The starting design was a 64-residue minibinder with three helices, set against a mostly helical site on an HTH MarR-type domain-containing protein from Alphaproteobacteria. All structures and binding effects here are computational predictions, with no experimental measurements behind them.

Target: MKESAAGKDLDLSVFTPYRIAFLGRMMSEQLGAAYSSEDLTIPEWRVLAVISQQEAVAARDVVARTPMDKMAVSRAVASLESKQLILREPTDDRRVSALRLSPKGKSVVERVSAIALEYEKALLDAMPEAERAAFFAGLARLESAVGSDRDQKTRPRAAE

Starting binder: QEEETEGDEYLRFMLGSKNAFTREQKRDMKRFLENLLRRAEEKGADEKYKRYIRRQLRIVNQYL

Modelled complex:
């Protein structure tokens, strides 16, 4: 009568890690549909958005900052270069390339960022205002909890 | 359908789950999608985007 395997008692529909992954997937797909006329895939937009955060970004840092596997990031970078949305510049260290937005890429980022912010507004407006502060506090607590484990791998104390 | 994505499959799984969403929450999902469609129509968004939203509305409606 009793269940023999612990994993078989798991109900994914109420399992927090699965729900967070599902929510993230659904938001990405909805946003991706909103900018689909810009001829960008979801991986391409994620990479483009990461590159846009600063003037120039080492290619390895794009990989580190993009929540995708390395091969998917590499393919998106190549596609964005082919579309003339980013420029690759060599550095003194030949093992390292710097990536930055082209002028065409800057224009695309401006338009898609407006779409992304509008989507975020619609998403948060669907949440009653009284619940927003609690939601963001909970999100931050979970991020801190998982980041605490990863903080053991971070830089030494910088208070020096 | 051939148009459905992996995200649509996840949505159906969650909507079909007894414990994932209350009926009220499903109505909230519908309201959100209706609002997205209204905004898309007001802005003259392309038909592909509007078809995507309509597909998601059809899915949600099947579970209300």
């Amino acid at each position: 009568m009793k269940e023999s395997a612990a994993g078989k008692d798991l109900d994914l529909s109420v399992f927090t890690p699965y729900r967070i992954a599902f929510l993230g997937r659904m938001m990405s797909e909805q946003l991706g549909a909103a900018y689909s006329s810009e001829d960008l895939t979801i991986p391409e937009w994620r990479v483009l958005a990461v590159i846009s955060q600063q003037e120039a970004v080492a290619a390895r840092d794009v990989v580190a900052r993009t929540p995708m596997d390395k091969m998917a990031v590499s393919r998106a970078v190549a596609s964005l270069e082919s579309k003339q949305l980013i420029l690759r510049e060599p550095t003194d260290d030949r093992r390292v390339s710097a990536l930055r937005l082209s002028p065409k890429g800057k224009s695309v980022v401006e338009r898609v960022s407006a779409i992304a912010l509008e989507y975020e507004k619609a998403l948060l407006d669907a949440m009653p205002e009284a619940e927003r502060a609690a939601f963001f506090a909970g999100l931050a607590r979970l991020e801190s909890a998982v980041g605490s484990d990863r903080d053991q791998k971070t830089r030494p104390r910088a208070a020096e | 359908q051939e148009e459905e994505t992996e995200g649509d499959e996840y949505l159906r799984f969650m909507l079909g789950s007894k414990n994932a969403f209350t009926r009220e929450q499903k109505r909230d999902m519908k309201r959100f999608l209706e609002n997205l469609l209204r905004r898309a129509e007001e802005k003259g968004a392309d038909e592909k985007y509007k078809r995507y939203i309509r597909r998601q509305l059809r899915i949600v409606n099947q579970y209300l």

On binder helix 1, Y10, L11, F13 and M14 lay against a patch made of target L12, S13, Y18, F22, R25 and M26, while E6 formed a salt bridge with target R25. In the following loop, binder S17 and N19 hydrogen-bonded to target S13 and D11. Helix 2 placed F32 on target A122 and L123, with binder R39 and K43 reaching the target's acidic E118 and D125. On helix 3, Y49 and Y52 covered target Q30, A33 and A34. Each mutant was made from the best design so far, the baseline, and compared with it. All mutations are in the binder.

The mutant combining F13W, M14F, L36I and Y52F was predicted to destabilize the complex. The model could not place it with confidence, so there were no new contacts to read. Larger rings at binder positions 13 and 14 may have crowded the patch around target Y18, but no mutation could be singled out.

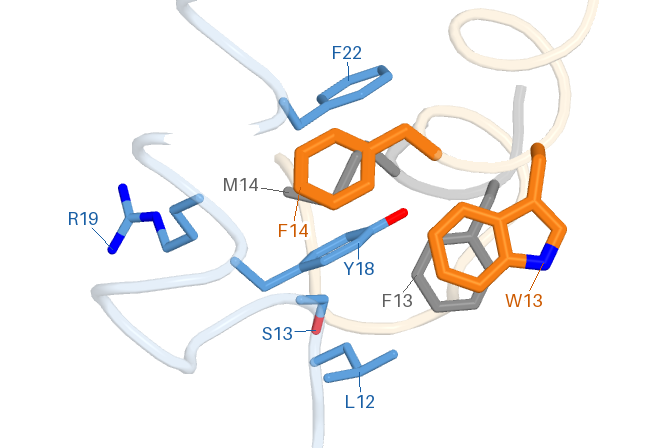
M14F and F13W near target L12, S13, Y18 and F22, with old side chains in gray, new ones in orange and target residues in blue. Only one of the repeated predictions is pictured each time, with dashes for its possible hydrogen bonds; the discussion ignores those that don't recur across predictions.

With F32Y alone, the modelled interface deteriorated. Phenylalanine had rested on target A122 and L123, whereas tyrosine kept only L123, and binder M14 slipped off target Y18 and F22. The added hydroxyl probably suited this nonpolar spot poorly.

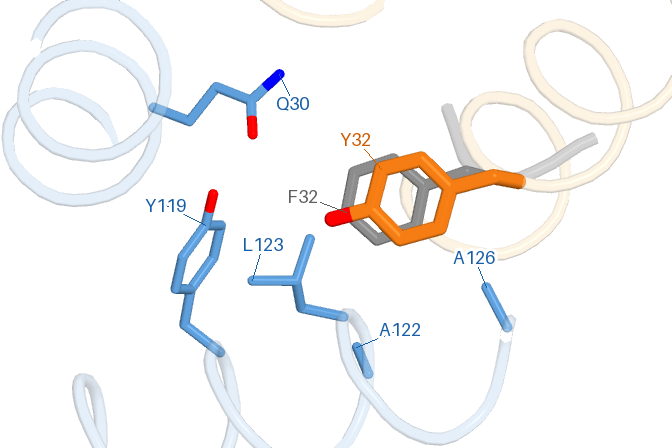
F32Y beside target A122, L123 and A126.

T5S, D8I, M14I and Y49Q together made the design less likely to bind, by the model, and no reliable pose emerged. Binder M14 and Y49 had both been in firm contact with the target, so either replacement might have mattered.

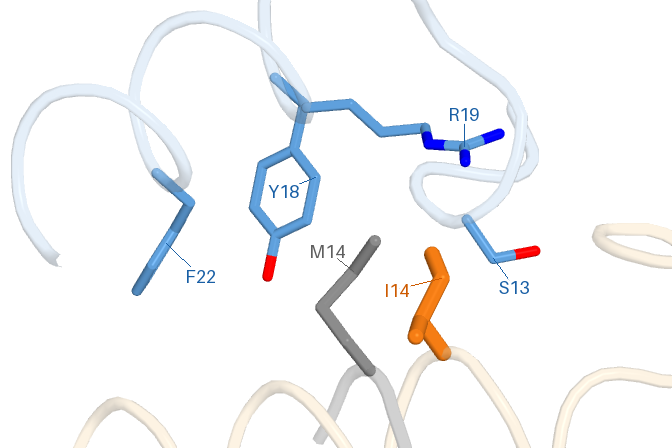
M14I among target S13, Y18, R19 and F22.

E3P, E9Q, G16A and D46P left the modelled interface about as good as before. The first three positions made no lasting target contact with either residue. Binder P46 settled against target A34, where aspartate had only grazed target S36 and S37, but this brought no net gain and the baseline stayed.

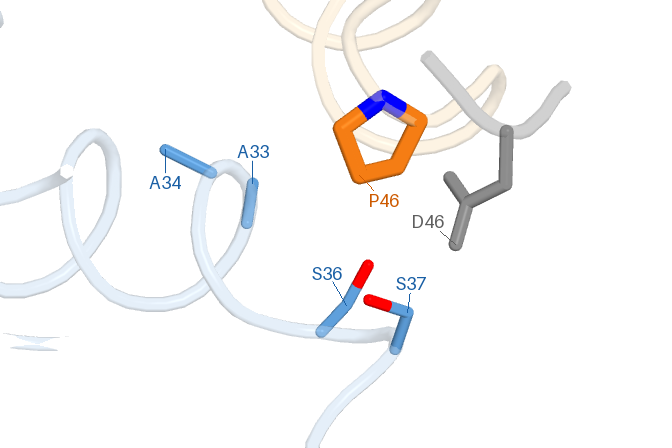
D46P near target A33, A34, S36 and S37.

The combination L36Y, K48M and Y49R was predicted to destabilize the complex severely. Its binding arrangement was too uncertain to interpret. Replacing the ring that covered target A33 and A34 with a charged group was one plausible cost, and extra bulk at binder position 36 another.

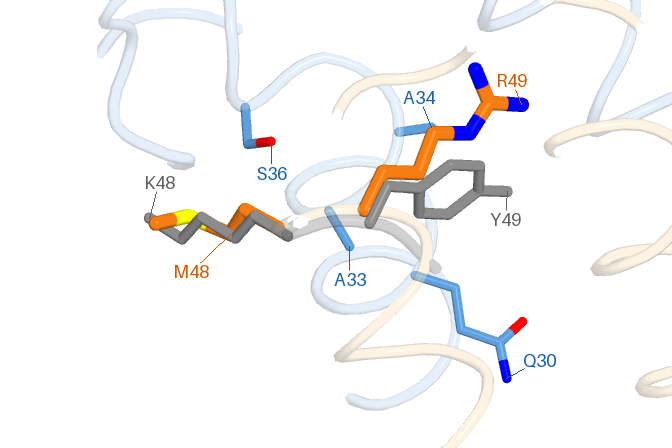
Y49R and K48M with target Q30, A33, A34 and S36.

For T5M, Y10W and Q56E, the modelled interface deteriorated. Binder W10 lay on target Y18 and F22 but gave up tyrosine's contact with target R25, and binder M5 made no steady contact. Binder E56 gained a hydrogen bond to target Q30, but binder R39 came close to the similarly charged target K121.

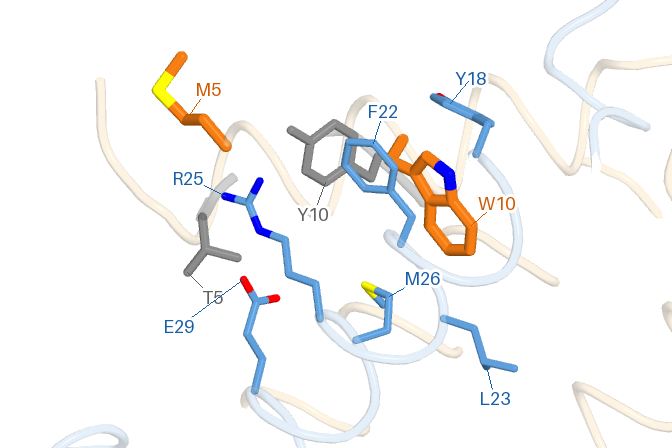
Y10W and T5M with target Y18, F22, R25, M26 and E29.

M14E by itself was predicted to destabilize the complex. Glutamate still touched target Y18 and F22, and even hydrogen-bonded to Y18. However, binder F13 lost target L12 and Y18, and binder S17 lost its bond to target S13. A new hydrogen bond apparently could not pay for putting a charge into this aromatic patch and disturbing the neighbours.

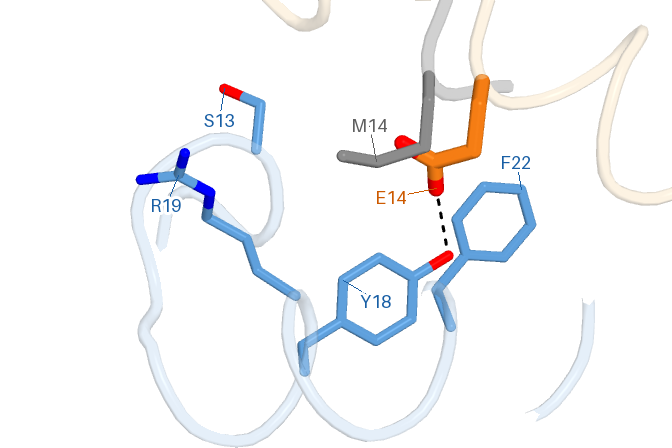
M14E next to target S13, Y18 and F22.

A mutant carrying F32L, L36V and Y52R was less likely to bind, by the model. Binder R52 formed a salt bridge with target E29 but no longer covered target A33. Binder L32 left target A122 and L123 for A126, and V36 made only slight contact. Reduced nonpolar packing may have outweighed the new charge pair.

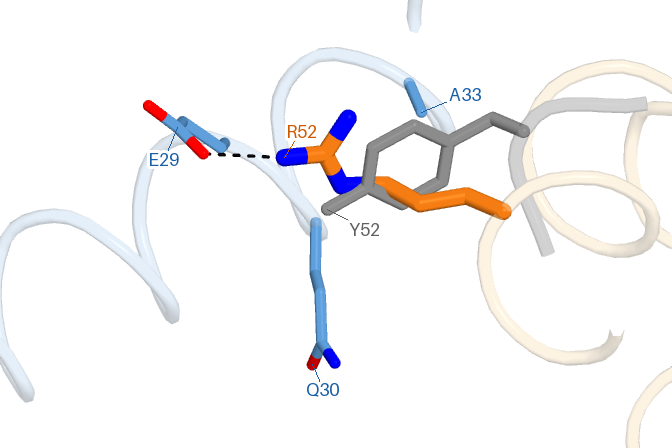
Y52R facing target E29, Q30 and A33.

With G7R, K43R and D46E, the modelled interface deteriorated sharply, and the binder found no trustworthy placement. Binder G7 had sat just off target R25, M26 and E29, so an arginine there might have been repelled by R25, though that mutation was not tested alone.

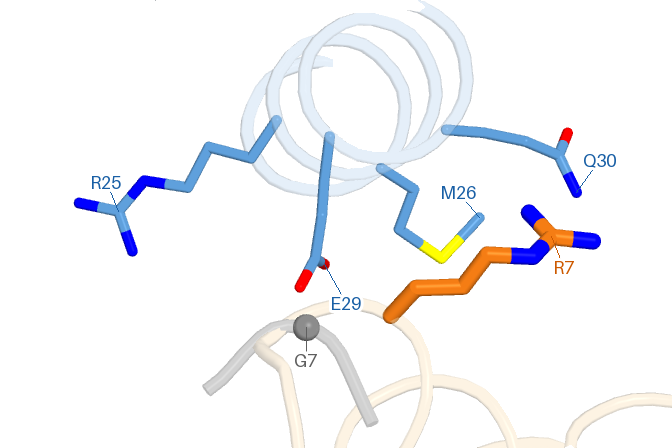
G7R near target R25, M26, E29 and Q30.

The single mutation Y10E was predicted to stabilize the complex. Like tyrosine, glutamate lay against target F22 and R25, but it also formed a salt bridge with R25. Its methylene groups could evidently supply packing while its carboxylate met the positive charge. Binder D46 also gained contact with target S37. This mutant became the baseline.

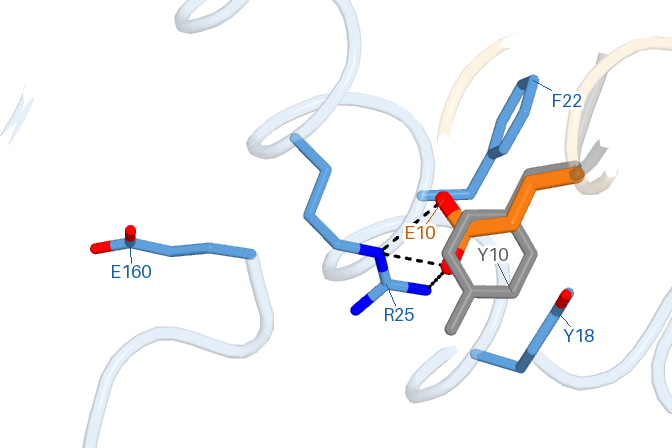
Y10E with target Y18, F22 and R25.

Adding E6P, A20G and K43R made the design more likely to bind, by the model. The mutated sites did little to explain why: binder position 6 was by then making no steady contact, position 20 only brushed the target, and R43 lost lysine's salt bridge to target E118. Elsewhere, binder F21 reached target F22 and binder Y52 hydrogen-bonded to target E29, suggesting a small shift in fit. All three mutations were carried forward.

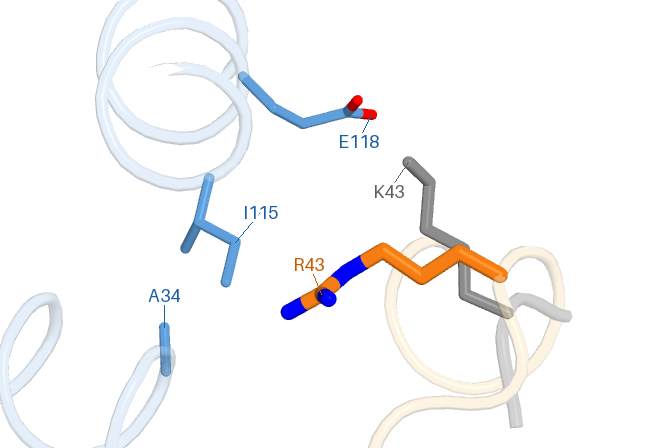
K43R near target A34, I115 and E118.

D8Y, E10R, F32A and Y52F were predicted to destabilize the complex greatly. Binder R10 paired with target E29, but also put a positive charge beside target R25, where glutamate had been attracted. Binder A32 was too short to cover target A122 and L123, and F52 lacked the hydroxyl that had bonded to target E29. Moving binder D8's charge away from target E29 did not rescue the set.

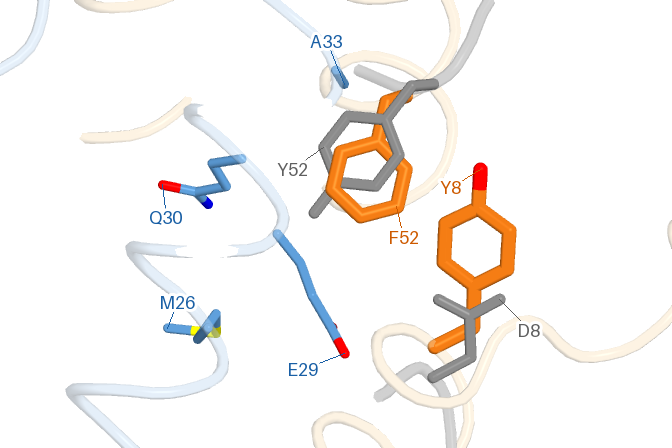
Y52F and D8Y with target M26, E29, Q30 and A33.

E10Y, G20A, R43K and D46S left the design much less likely to bind, by the model. The first three restored starting residues. Binder Y10 packed against target Y18, F22 and M26 but could not keep the salt bridge to target R25, and binder M14 and F21 both came off target F22. Binder S46 bonded to the backbone of target A33 instead of S37. The result agreed with the value of glutamate at position 10, without isolating it.

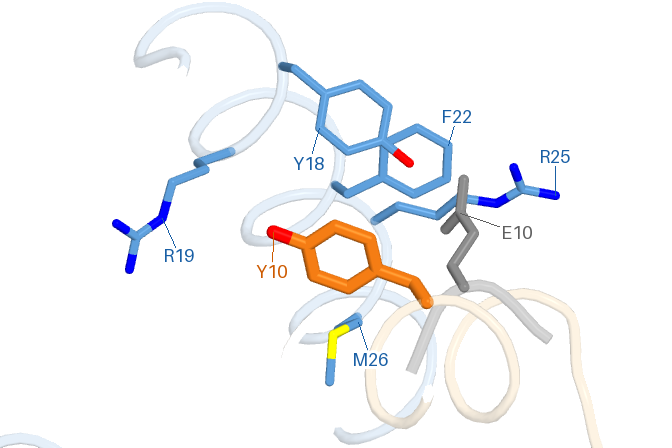
E10Y among target Y18, F22, R25 and M26.

The modelled interface deteriorated with M14F, N19K, L36M and R39F. Binder F14 kept methionine's partners and added target R19, but the other positions all gave something up. Binder K19 lost the hydrogen bond to target D11, M36 left target Y119, and F39 lost both target A122 and the salt bridge to D125.

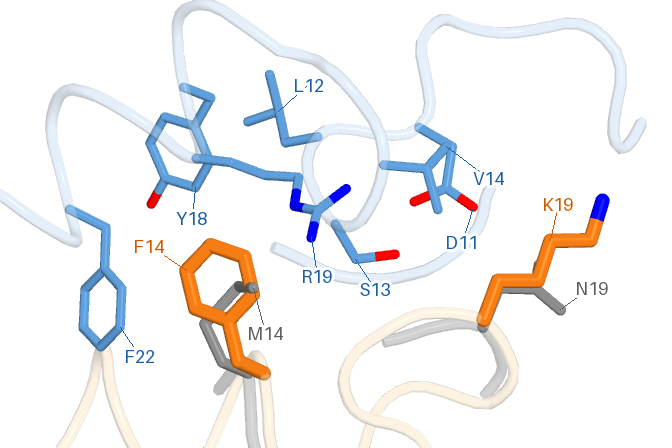
M14F and N19K with target D11, S13, Y18, R19 and F22.

T5K, D8Y and N19H were predicted to destabilize the complex. Binder T5 had been hydrogen-bonding to target E29, and N19 to target D11, but their replacements made only glancing contact. As with K19, a side chain able to carry positive charge did not automatically pair with a nearby acid, perhaps because its reach was unsuitable.

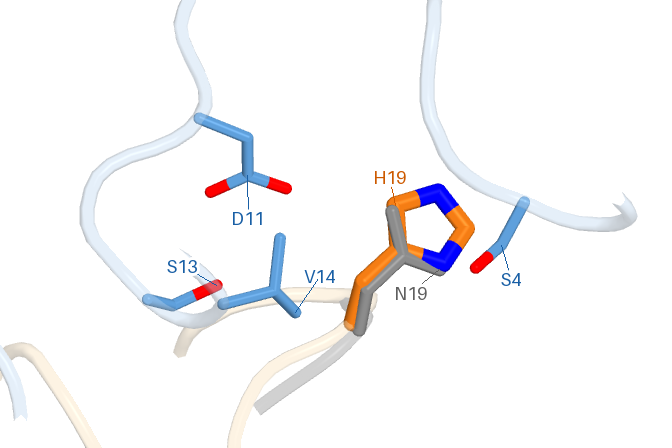
N19H beside target D11, S13 and V14.

With G7L, E42A, D46P and Y52V, the modelled interface improved. Binder L7 filled space that glycine had left open, contacting target F22, R25, M26 and E29. The smaller V52 kept target E29 and A33, and binder R55 now formed a salt bridge with target E29. Binder P46 stayed against target S37, while A42, like the glutamate before it, made no steady contact. The leucine packing was an attractive explanation, but the four came together and all entered the baseline.

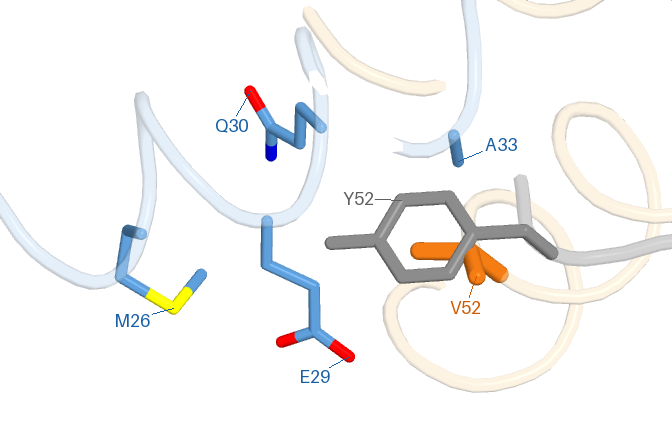
Y52V with target M26, E29, Q30 and A33.

E3P, E9Q and V52T were predicted to leave the stability of the complex essentially unchanged. Binder positions 3 and 9 again stayed clear of the target, and threonine, similar in shape to valine, touched the same target E29 and A33. The baseline was retained.

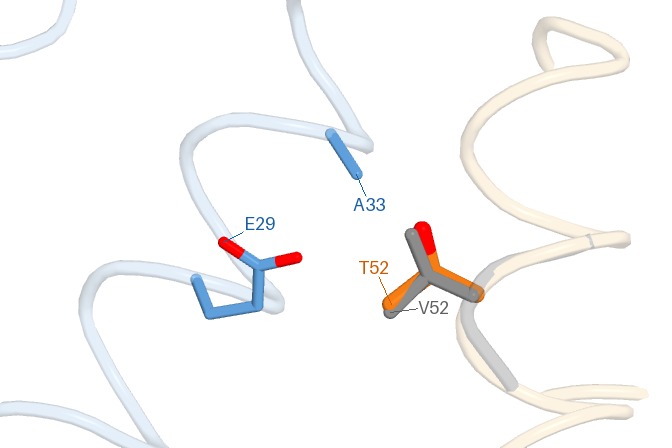
V52T against target E29 and A33.

Y49N alone made the design less likely to bind, by the model. Asparagine hydrogen-bonded to target S36 and the backbone of A33, but lost the ring's contact with target A34. Binder R39 also lost target A122 and its salt bridge to D125. Broad coverage of these small alanines seemed to be worth more than added polar bonds.

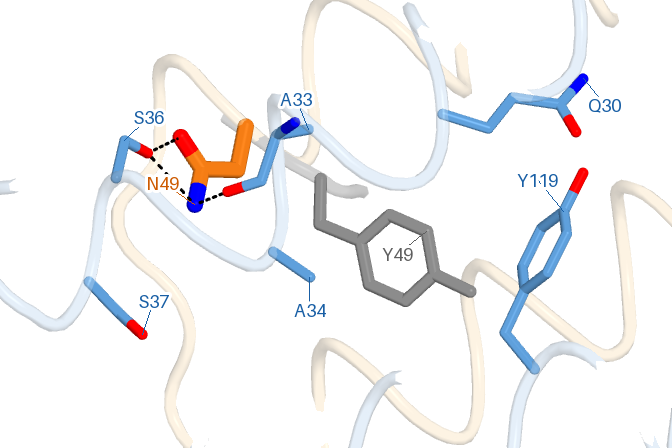
Y49N near target A33, A34 and S36.

F21L produced no appreciable change in the modelled interface. Leucine lost the contact with target F22, and binder E10 lost a hydrogen bond to target Y18, while binder S17 regained its bond to target S13. The ring therefore looked dispensable, though the mutation was not adopted.

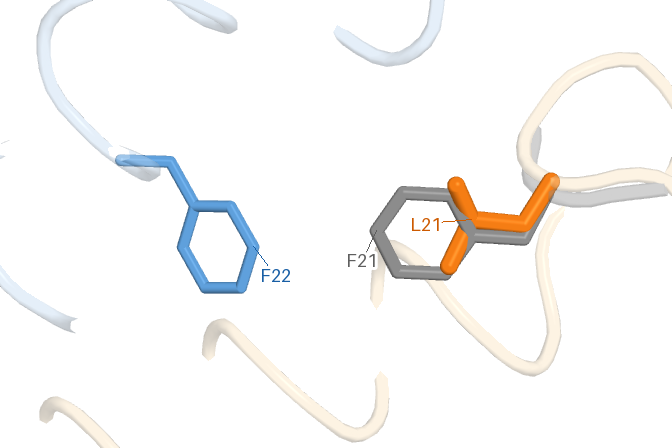
F21L beside target F22.

The best design overall carried E6P, G7L, Y10E, A20G, E42A, K43R, D46P and Y52V. It was far more likely to bind than the start, by the model, and its interface was predicted with confidence.

Final binder: QEEETPLDEELRFMLGSKNGFTREQKRDMKRFLENLLRRAEARGAPEKYKRVIRRQLRIVNQYL

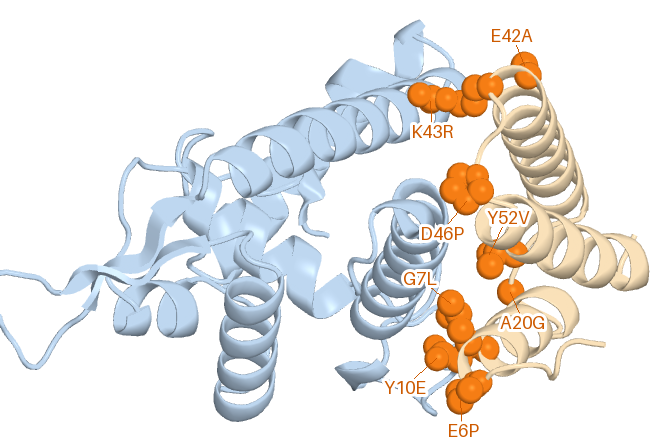
The whole final complex, with the target in pale blue, the binder in pale orange and side chains that differ from the start as orange spheres.

The predictions favored nonpolar coverage of target Y18, F22 and M26, supplied by binder L7, L11, F13 and M14, with an acid at binder position 10 to meet target R25. They also favored phenylalanine at position 32 over target A122 and L123, and tyrosine at 49 over target A33 and A34. The single mutants gave the firmest support, at positions 10, 14, 32 and 49.

Around that packing, the final model paired binder N19 with target D11, and binder R39, R43 and R55 with target D125, E118 and E29, respectively, although none of these was tested alone. Binder position 52 worked with a small branched side chain, and positions 3, 9 and 21 tolerated the changes tried. The predictions argued against a charge at position 14, a hydroxyl on the ring at 32, a small polar residue at 49 and, less directly, positive charge next to target R25. A new hydrogen bond or salt bridge was generally a poor trade when it cost existing packing.